The target is an oxidoreductase from Hyphomicrobiales, probably involved in sulfite reduction.

Target sequence: MSDKAHTPSLWTLDGFKENAYTRVETLEDGAASARMLVTLETFLSFEDAQREMIISRIGVELQPGEAVDALLPYLARLPMIALAFPAYTDGRSYSKAQLLRERHGYKGELRATGDVLLDQVAHMLRVGFTVLEVSHQPTIERLARGDLGGIAHAYQPAARTAPASGGYSWRRLAG

Starting minibinder: SEEEVRRYMREFAEYLAKLGPKYYHFAARVFRAMIREAGPAERLRRRARRFLRRQREKYGVEPDEEDAADDALD

Folding the sequences together gives this model.
Amino acid sequence: MSDKAHTPSLWTLDGFKENAYTRVETLEDGAASARMLVTLETFLSFEDAQREMIISRIGVELQPGEAVDALLPYLARLPMIALAFPAYTDGRSYSKAQLLRERHGYKGELRATGDVLLDQVAHMLRVGFTVLEVSHQPTIERLARGDLGGIAHAYQPAARTAPASGGYSWRRLAG
Amino acid sequence: SEEEVRRYMREFAEYLAKLGPKYYHFAARVFRAMIREAGPAERLRRRARRFLRRQREKYGVEPDEEDAADDALD
């Protein structure tokens, strides 16, 4: 009997959200979608004119062995970069997240994909991931009730200063 | 919203004016996807279809199956 829960869920600190991106192997396959998630190889294969047209709707997924360097010219315009965790023990994507956020100032969505488990969540958030693609059902259930693997209260931003133009509300996760 | 649809039309026209009709079919598929995502009222969807036809005719581009489907709805 097929388990309808095999489709990955996207989780954020604000809760689960709909996936706006469709994984595609070619530009032709993705043309029917408003937003496409492509491999680095596919992204680099676009003609410059095509890339210019669609870059605001493209996400690029990097495997752990792929360097961020090829994306540097595009960081201001890419809305999403996904960093893959083919095994939960592969730590190379944490380093890329830190590099993108701290050295290169990447402001877009940083998505963790692949083998994402509850024990990784705190570290992923700390290094700058904002969206986690989760398919492990026990992890999904714990996230749904606000359990971040023992950090439920520790990951409340100390937002002592309200922004002048608007503010983020404090969120207390239900335990 | 109507504002989004107008923006998409402007961007499409600018894209083709800058880069030429070789890219019409690719750009039209993306445009259709953006219109579907925005979910506008039928009046605006019809206006978007007519806009695409005018762009295709302006540059002398041969219609494909998607263009024919759009034309059939008029």

All structures and outcomes here are computed predictions, not experimental measurements.

## Step 1: L19->V

The binder's L19, on helix 1, rested against the target's A49. L19->V likely made a looser binder than the starting design, which remained the template, the best design so far and the basis for the next step. The variant could not be placed reliably on the target, perhaps because valine is shorter than leucine and less comfortable in a helix.

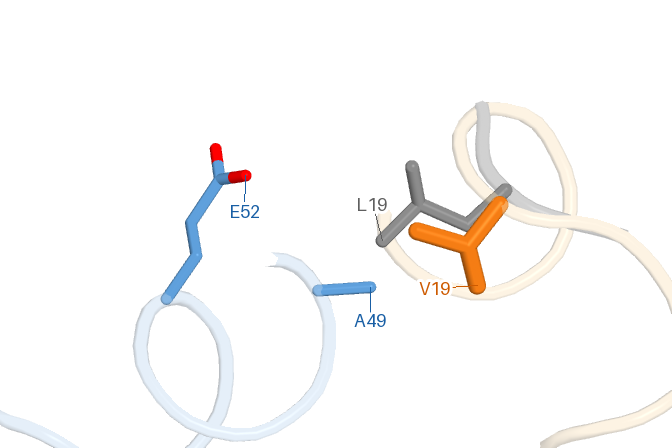
L19->V overlaid on the template's pose, with the old side chain in gray, the new one in orange and target residues A49 and E52 in blue. Each close-up shows one of several predicted models, with close polar atoms joined by dashes; only those that persist from model to model count as bonds in the text.

## Step 2: F26->N

On binder helix 2, F26 nestled among the target's L27, Q50 and I54. With F26->N, the complex was predicted to form less readily. No convincing bound structure emerged. A small polar amide is probably a poor substitute for a ring covering two hydrophobic side chains.

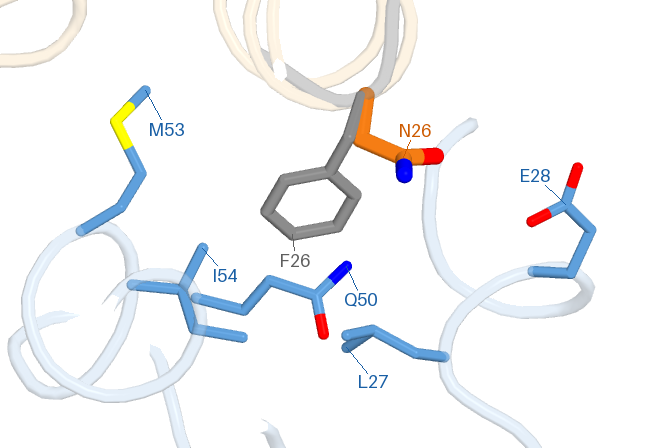
F26->N overlaid on the template's pose, near target L27, Q50, M53 and I54.

## Step 3: K22->N

The binder's K22, also on helix 2, had no persistent contact with the target. Predicted binding went down with K22->N. The variant's placement was uncertain, and no lost contact explains the result, though asparagine's low helix propensity might matter.

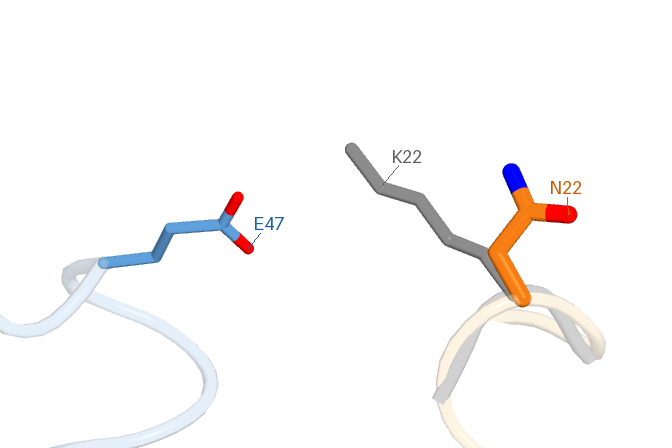
K22->N overlaid on the template's pose, with target E47.

## Step 4: F26->H

F26->H put a smaller, more polar ring where the binder met the target's L27, Q50 and I54. This was a weaker predicted hit than the template. It had no dependable binding position, suggesting that aromatic character alone does not satisfy this patch.

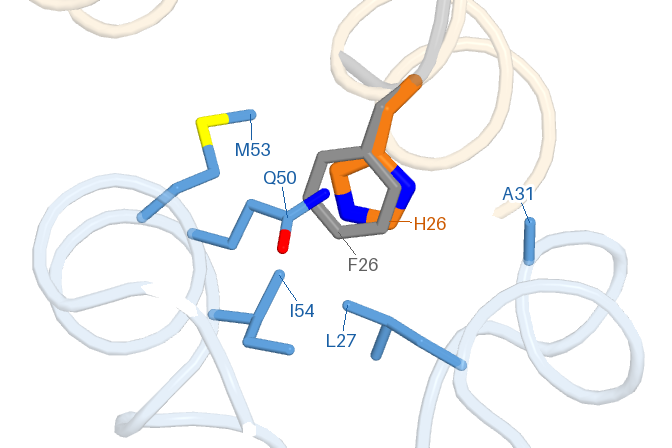
F26->H overlaid on the template's pose, near target L27, Q50, M53 and I54.

## Step 5: E37->I

E37, on binder helix 2, touched the target's A34 and formed a salt bridge with its R35. Compared with the template, E37->I was predicted to be worse. The bound arrangement was unresolved, but isoleucine cannot pair with arginine's positive charge, which is a plausible cause.

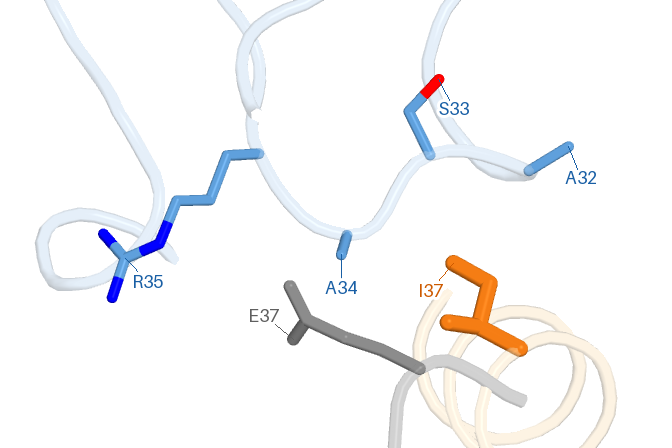
E37->I with target A32, S33, A34 and R35.

## Step 6: F26->V

F26->V swapped the binder's ring for a small hydrophobic side chain opposite the target's L27, Q50 and I54. The substitution likely made the binder looser than the template. No trustworthy complex was obtained. Valine may be too short to span the surface that phenylalanine covered.

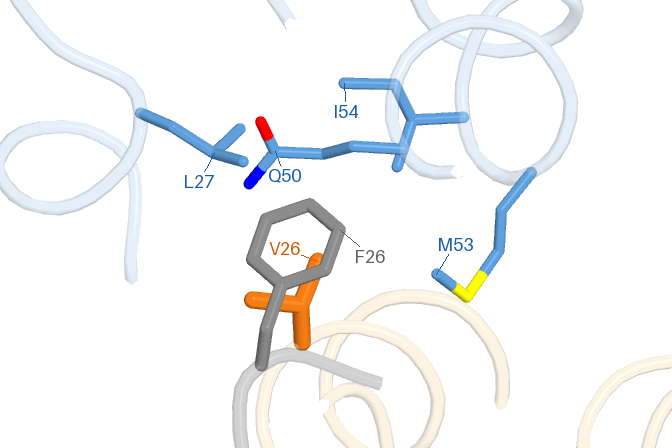
F26->V with target L27, Q50, M53 and I54.

## Step 7: F26->L + E37->D

F26->L + E37->D kept the binder hydrophobic against the target's L27, Q50 and I54 and acidic against its R35, while shrinking both side chains. The complex was expected to form less readily, so the starting design remained the template. The variant lacked a well-defined placement. Either reduced packing or a shorter reach to the arginine could be responsible.

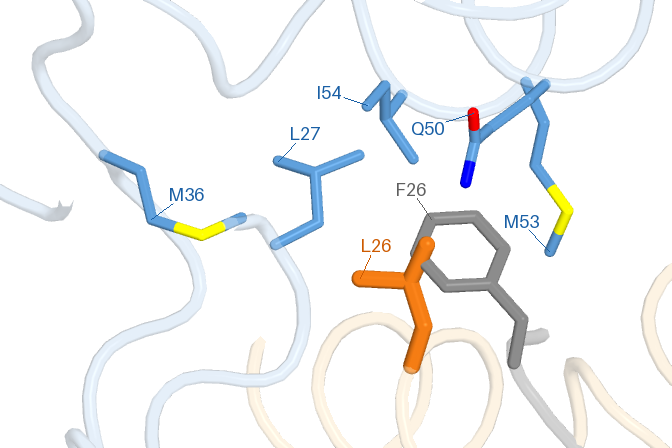
F26->L with target L27, M36, Q50, M53 and I54.

## Step 8: L19->H

L19->H replaced the binder leucine lying against the target's A49 with a polar ring. Predicted binding went up sharply, and this variant became the template.

H19 kept the contact with A49 and also packed against the target's E52, forming a hydrogen bond to it. Elsewhere, binder Y15 gained contact with target A49, while binder A33 lost contact with target S33. Histidine probably suits this spot because it can both cover a small hydrophobic residue and donate a hydrogen bond to the nearby carboxylate. Neither leucine's nor valine's side chain can supply that bond.

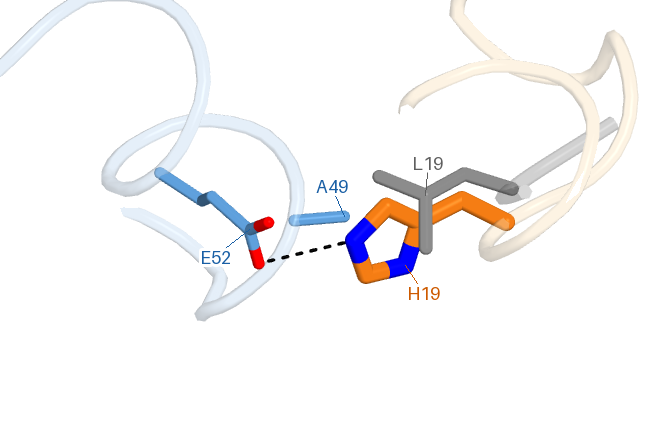
L19->H with target A49 and E52.

## Step 9: E14->R + L16->I

Neither E14 nor L16, both on binder helix 1, touched the target consistently. The binder with E14->R + L16->I was a stronger predicted hit, and both substitutions were carried forward.

The new residues made no lasting target contacts either, so direct interactions do not explain the gain. Reversing the charge at position 14 may have made helix 1 more attractive to the target's E52, but its effect cannot be separated from that of L16->I.

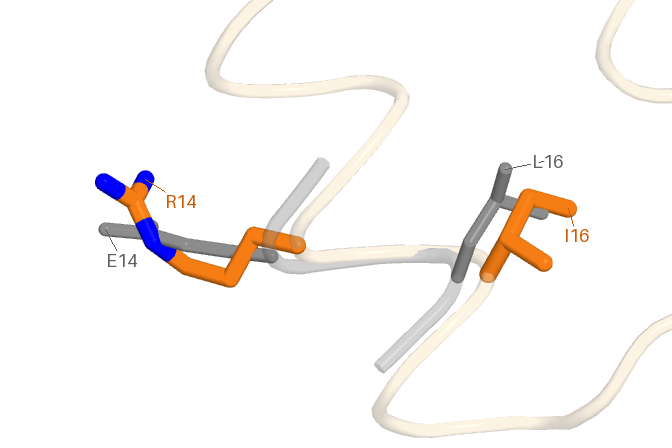
E14->R + L16->I, with no target residue near enough to show.

## Step 10: Y15->L

In the template, Y15 on helix 1 lay against the target's A49 and M53 and hydrogen-bonded to the A49 backbone. Y15->L came out better in the prediction and joined the template.

L15 packed against the target's E52 and M53, and its neighbors' contacts shifted. Binder R14 formed a salt bridge with E52 and binder H19 reached M53, although binder E11 now sat near the like-charged E52. H19 stopped packing against E52 but kept its hydrogen bond, and the binder's R29 and V30 lost touch with the target's A31 and M53, respectively. The smaller leucine may have let helix 1 settle into a fit worth more than the lost contacts.

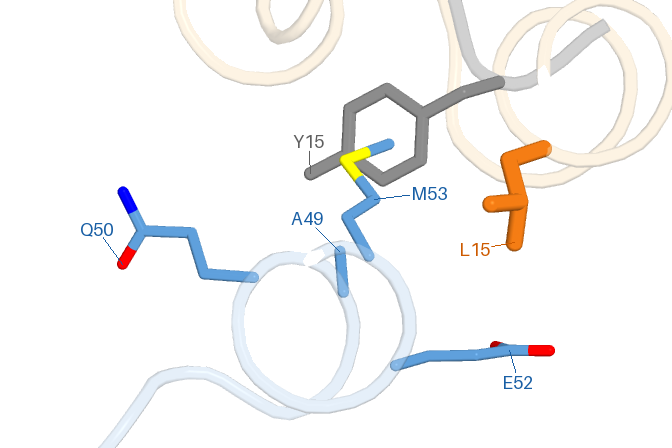
Y15->L with target A49, Q50, E52 and M53.

## Step 11: Y23->I + E37->D

On binder helix 2, Y23 hydrogen-bonded to the target's E47 and lay across its A49, Q50 and M53. Binder E37 by now paired with both target R35 and R57. Y23->I + E37->D likely made a much looser binder, and the pair was dropped.

The variant had no reliable bound structure. Isoleucine lacks tyrosine's broad ring and hydroxyl, while aspartate may fall short of the arginines. Neither substitution was tried alone, so their shares of the loss are unknown.

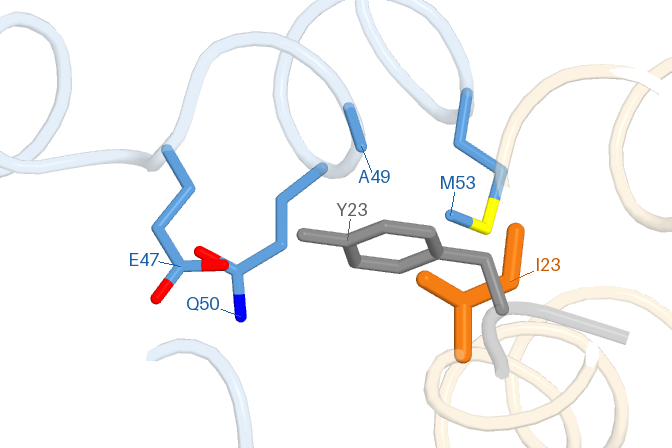
Y23->I with target E47, A49, Q50 and M53.

## Step 12: E65->P + A68->E

E65 and A68 sat on binder helix 4, without stable target contacts. With E65->P + A68->E, the complex was predicted to form about as readily, and the template was kept. Neither new residue engaged the target, which probably explains the lack of effect. Binder E11 was no longer close to target E52, with no evident benefit.

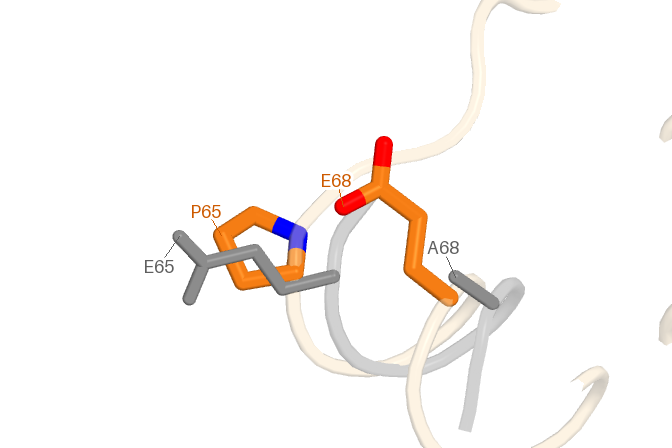
E65->P + A68->E, with no target residue in range.

## Step 13: E4->A

E4->A removed a charge near the start of binder helix 1 that had no regular partner on the target. Computed binding stayed roughly flat, and the substitution was not kept. A4 also stayed off the target. Binder E11 again parted from target E52, suggesting that this repulsion cost little.

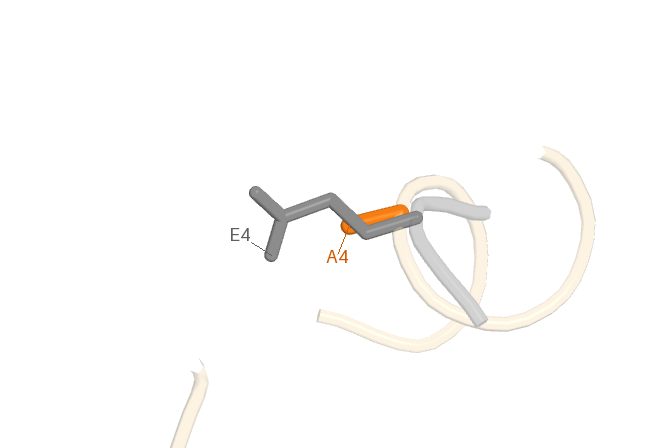
E4->A, with no target residue close enough to draw.

## Step 14: E4->A + A68->E

E4->A + A68->E moved a negative charge from binder helix 1 to helix 4, between positions outside the interface. The result was a predicted hit comparable to the template, which stayed in place. Neither residue gained a target contact, and separating binder E11 from target E52 again seemed unimportant.

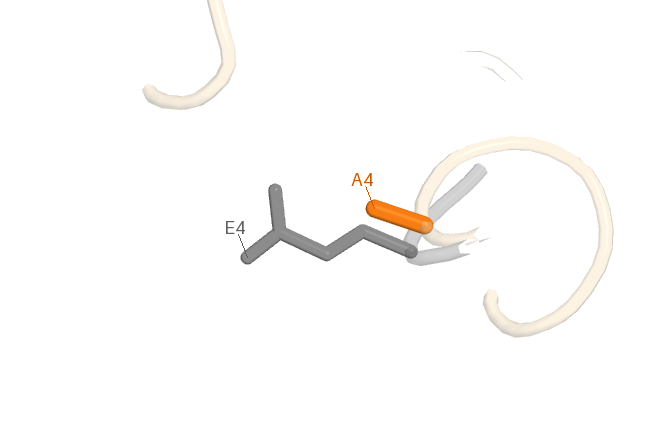
E4->A, with no target residue nearby.

## Step 15: A68->E

A68->E alone added an acid at a binder position with no sustained target contact. It was predicted to be about equivalent to the template and was not adopted. E68 found no partner on the target, so the charge was probably too remote to matter.

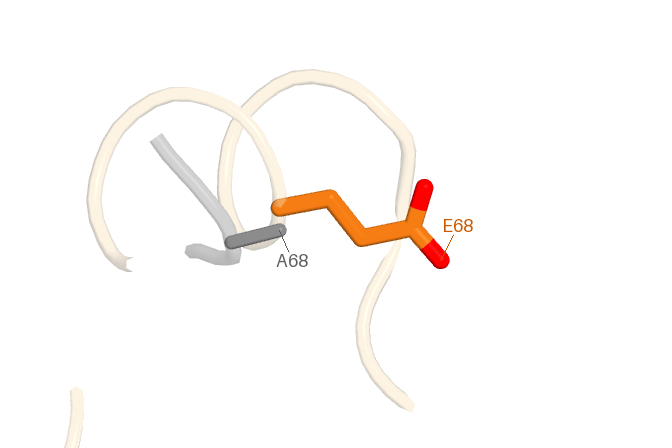
A68->E, with no target residue within drawing distance.

## Step 16: E65->P

E65->P alone replaced a noncontacting glutamate in binder helix 4. It likely made the binder neither tighter nor looser, leaving the template unchanged. P65 stayed clear of the target, and binder E11 again lost its proximity to target E52. Proline often disturbs helices, but any disturbance here apparently mattered little to the interface.

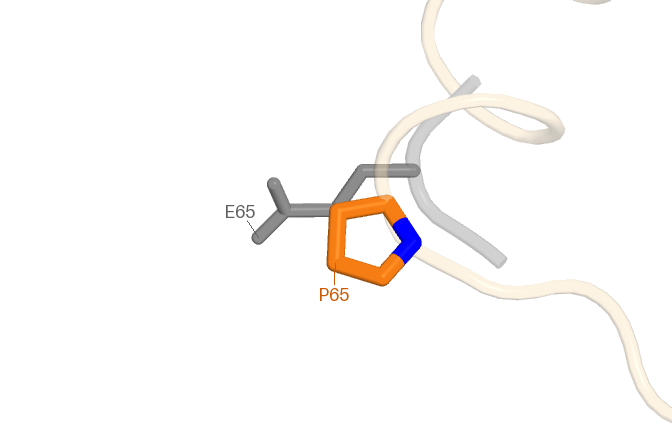
E65->P, with no target residue near enough to show.

## Step 17: A27->I

A27, on binder helix 2, sat against the target's M53. With the bulkier side chain of A27->I, predicted binding went down steeply, and the substitution was discarded.

I27 still touched M53, and the only interaction lost was the repulsion between binder E11 and target E52, so the contacts alone do not account for the drop. Crowding is a reasonable guess. The binder's L15, H19, Y23 and F26 already surrounded M53, and a branched side chain may have strained that fit.

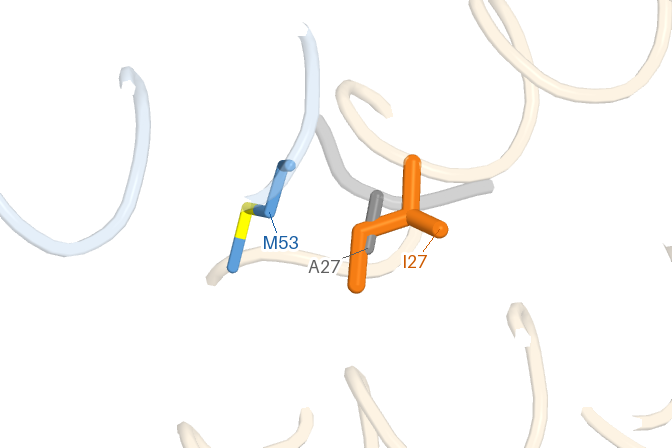
A27->I with target M53.

## Step 18: L44->D + A68->E

L44->D + A68->E introduced acids on binder helices 3 and 4, replacing residues with no consistent hold on the target. The complex was expected to form about as readily, and the pair was not retained. Neither acid engaged the target, presumably because both lay outside the binding face.

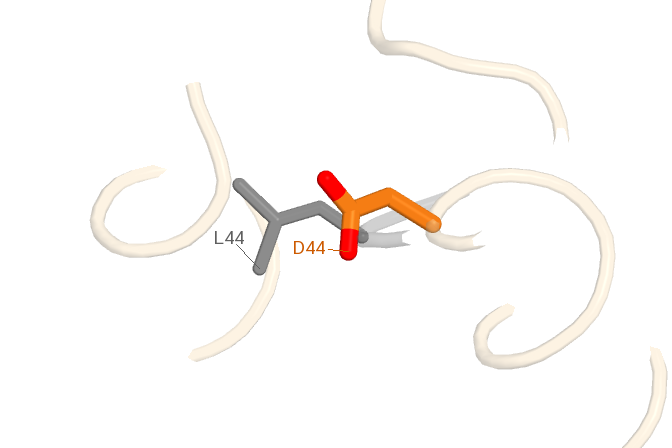
L44->D, with no target residue in range.

## What this target wants

The best design was the template from step 10, carrying E14->R + Y15->L + L16->I + L19->H. It was predicted to bind far better than the starting design, with a confidently modelled interface.

Final sequence: SEEEVRRYMREFARLIAKHGPKYYHFAARVFRAMIREAGPAERLRRRARRFLRRQREKYGVEPDEEDAADDALD

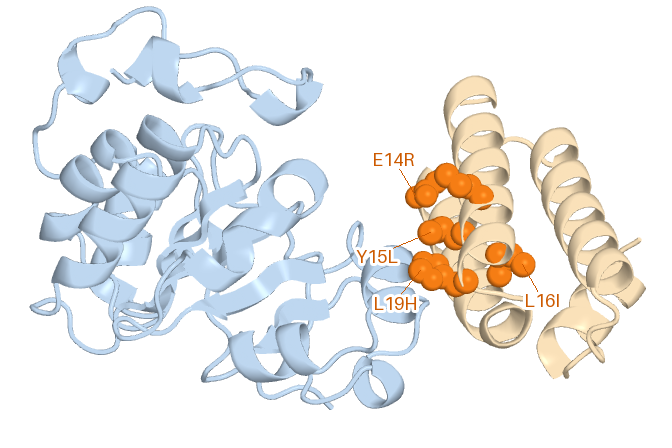
The whole final complex, with the target in pale blue, the binder in pale orange and side chains that differ from the start as orange spheres.

The predictions favor a binder whose first two helices enclose the target's M53 with L15, H19, Y23, F26 and A27. Size appears to matter here: leucine was preferred to tyrosine at 15, and alanine strongly preferred to isoleucine at 27. Position 26 seems to need a large hydrophobic ring, which also covers the target's L27, Q50 and I54.

Around that center, the predictions favor matched polar partners. The target's E52 takes a hydrogen bond from binder H19, whose introduction gave the largest predicted gain, and salt bridges from binder R14 and K18. Binder Y23 offers a hydrogen bond to the target's E47, and binder E37 provides a long acidic side chain for the target's R35 and R57.

The predictions argue against smaller or more polar residues at binder position 26, added bulk at 27, valine at 19, asparagine at 22 and removing the charge at 37. Replacing Y23 or shortening E37 also looks risky, though those changes were only tried in pairs. The substitutions at 4, 44, 65 and 68, outside the interface, left predicted binding about the same.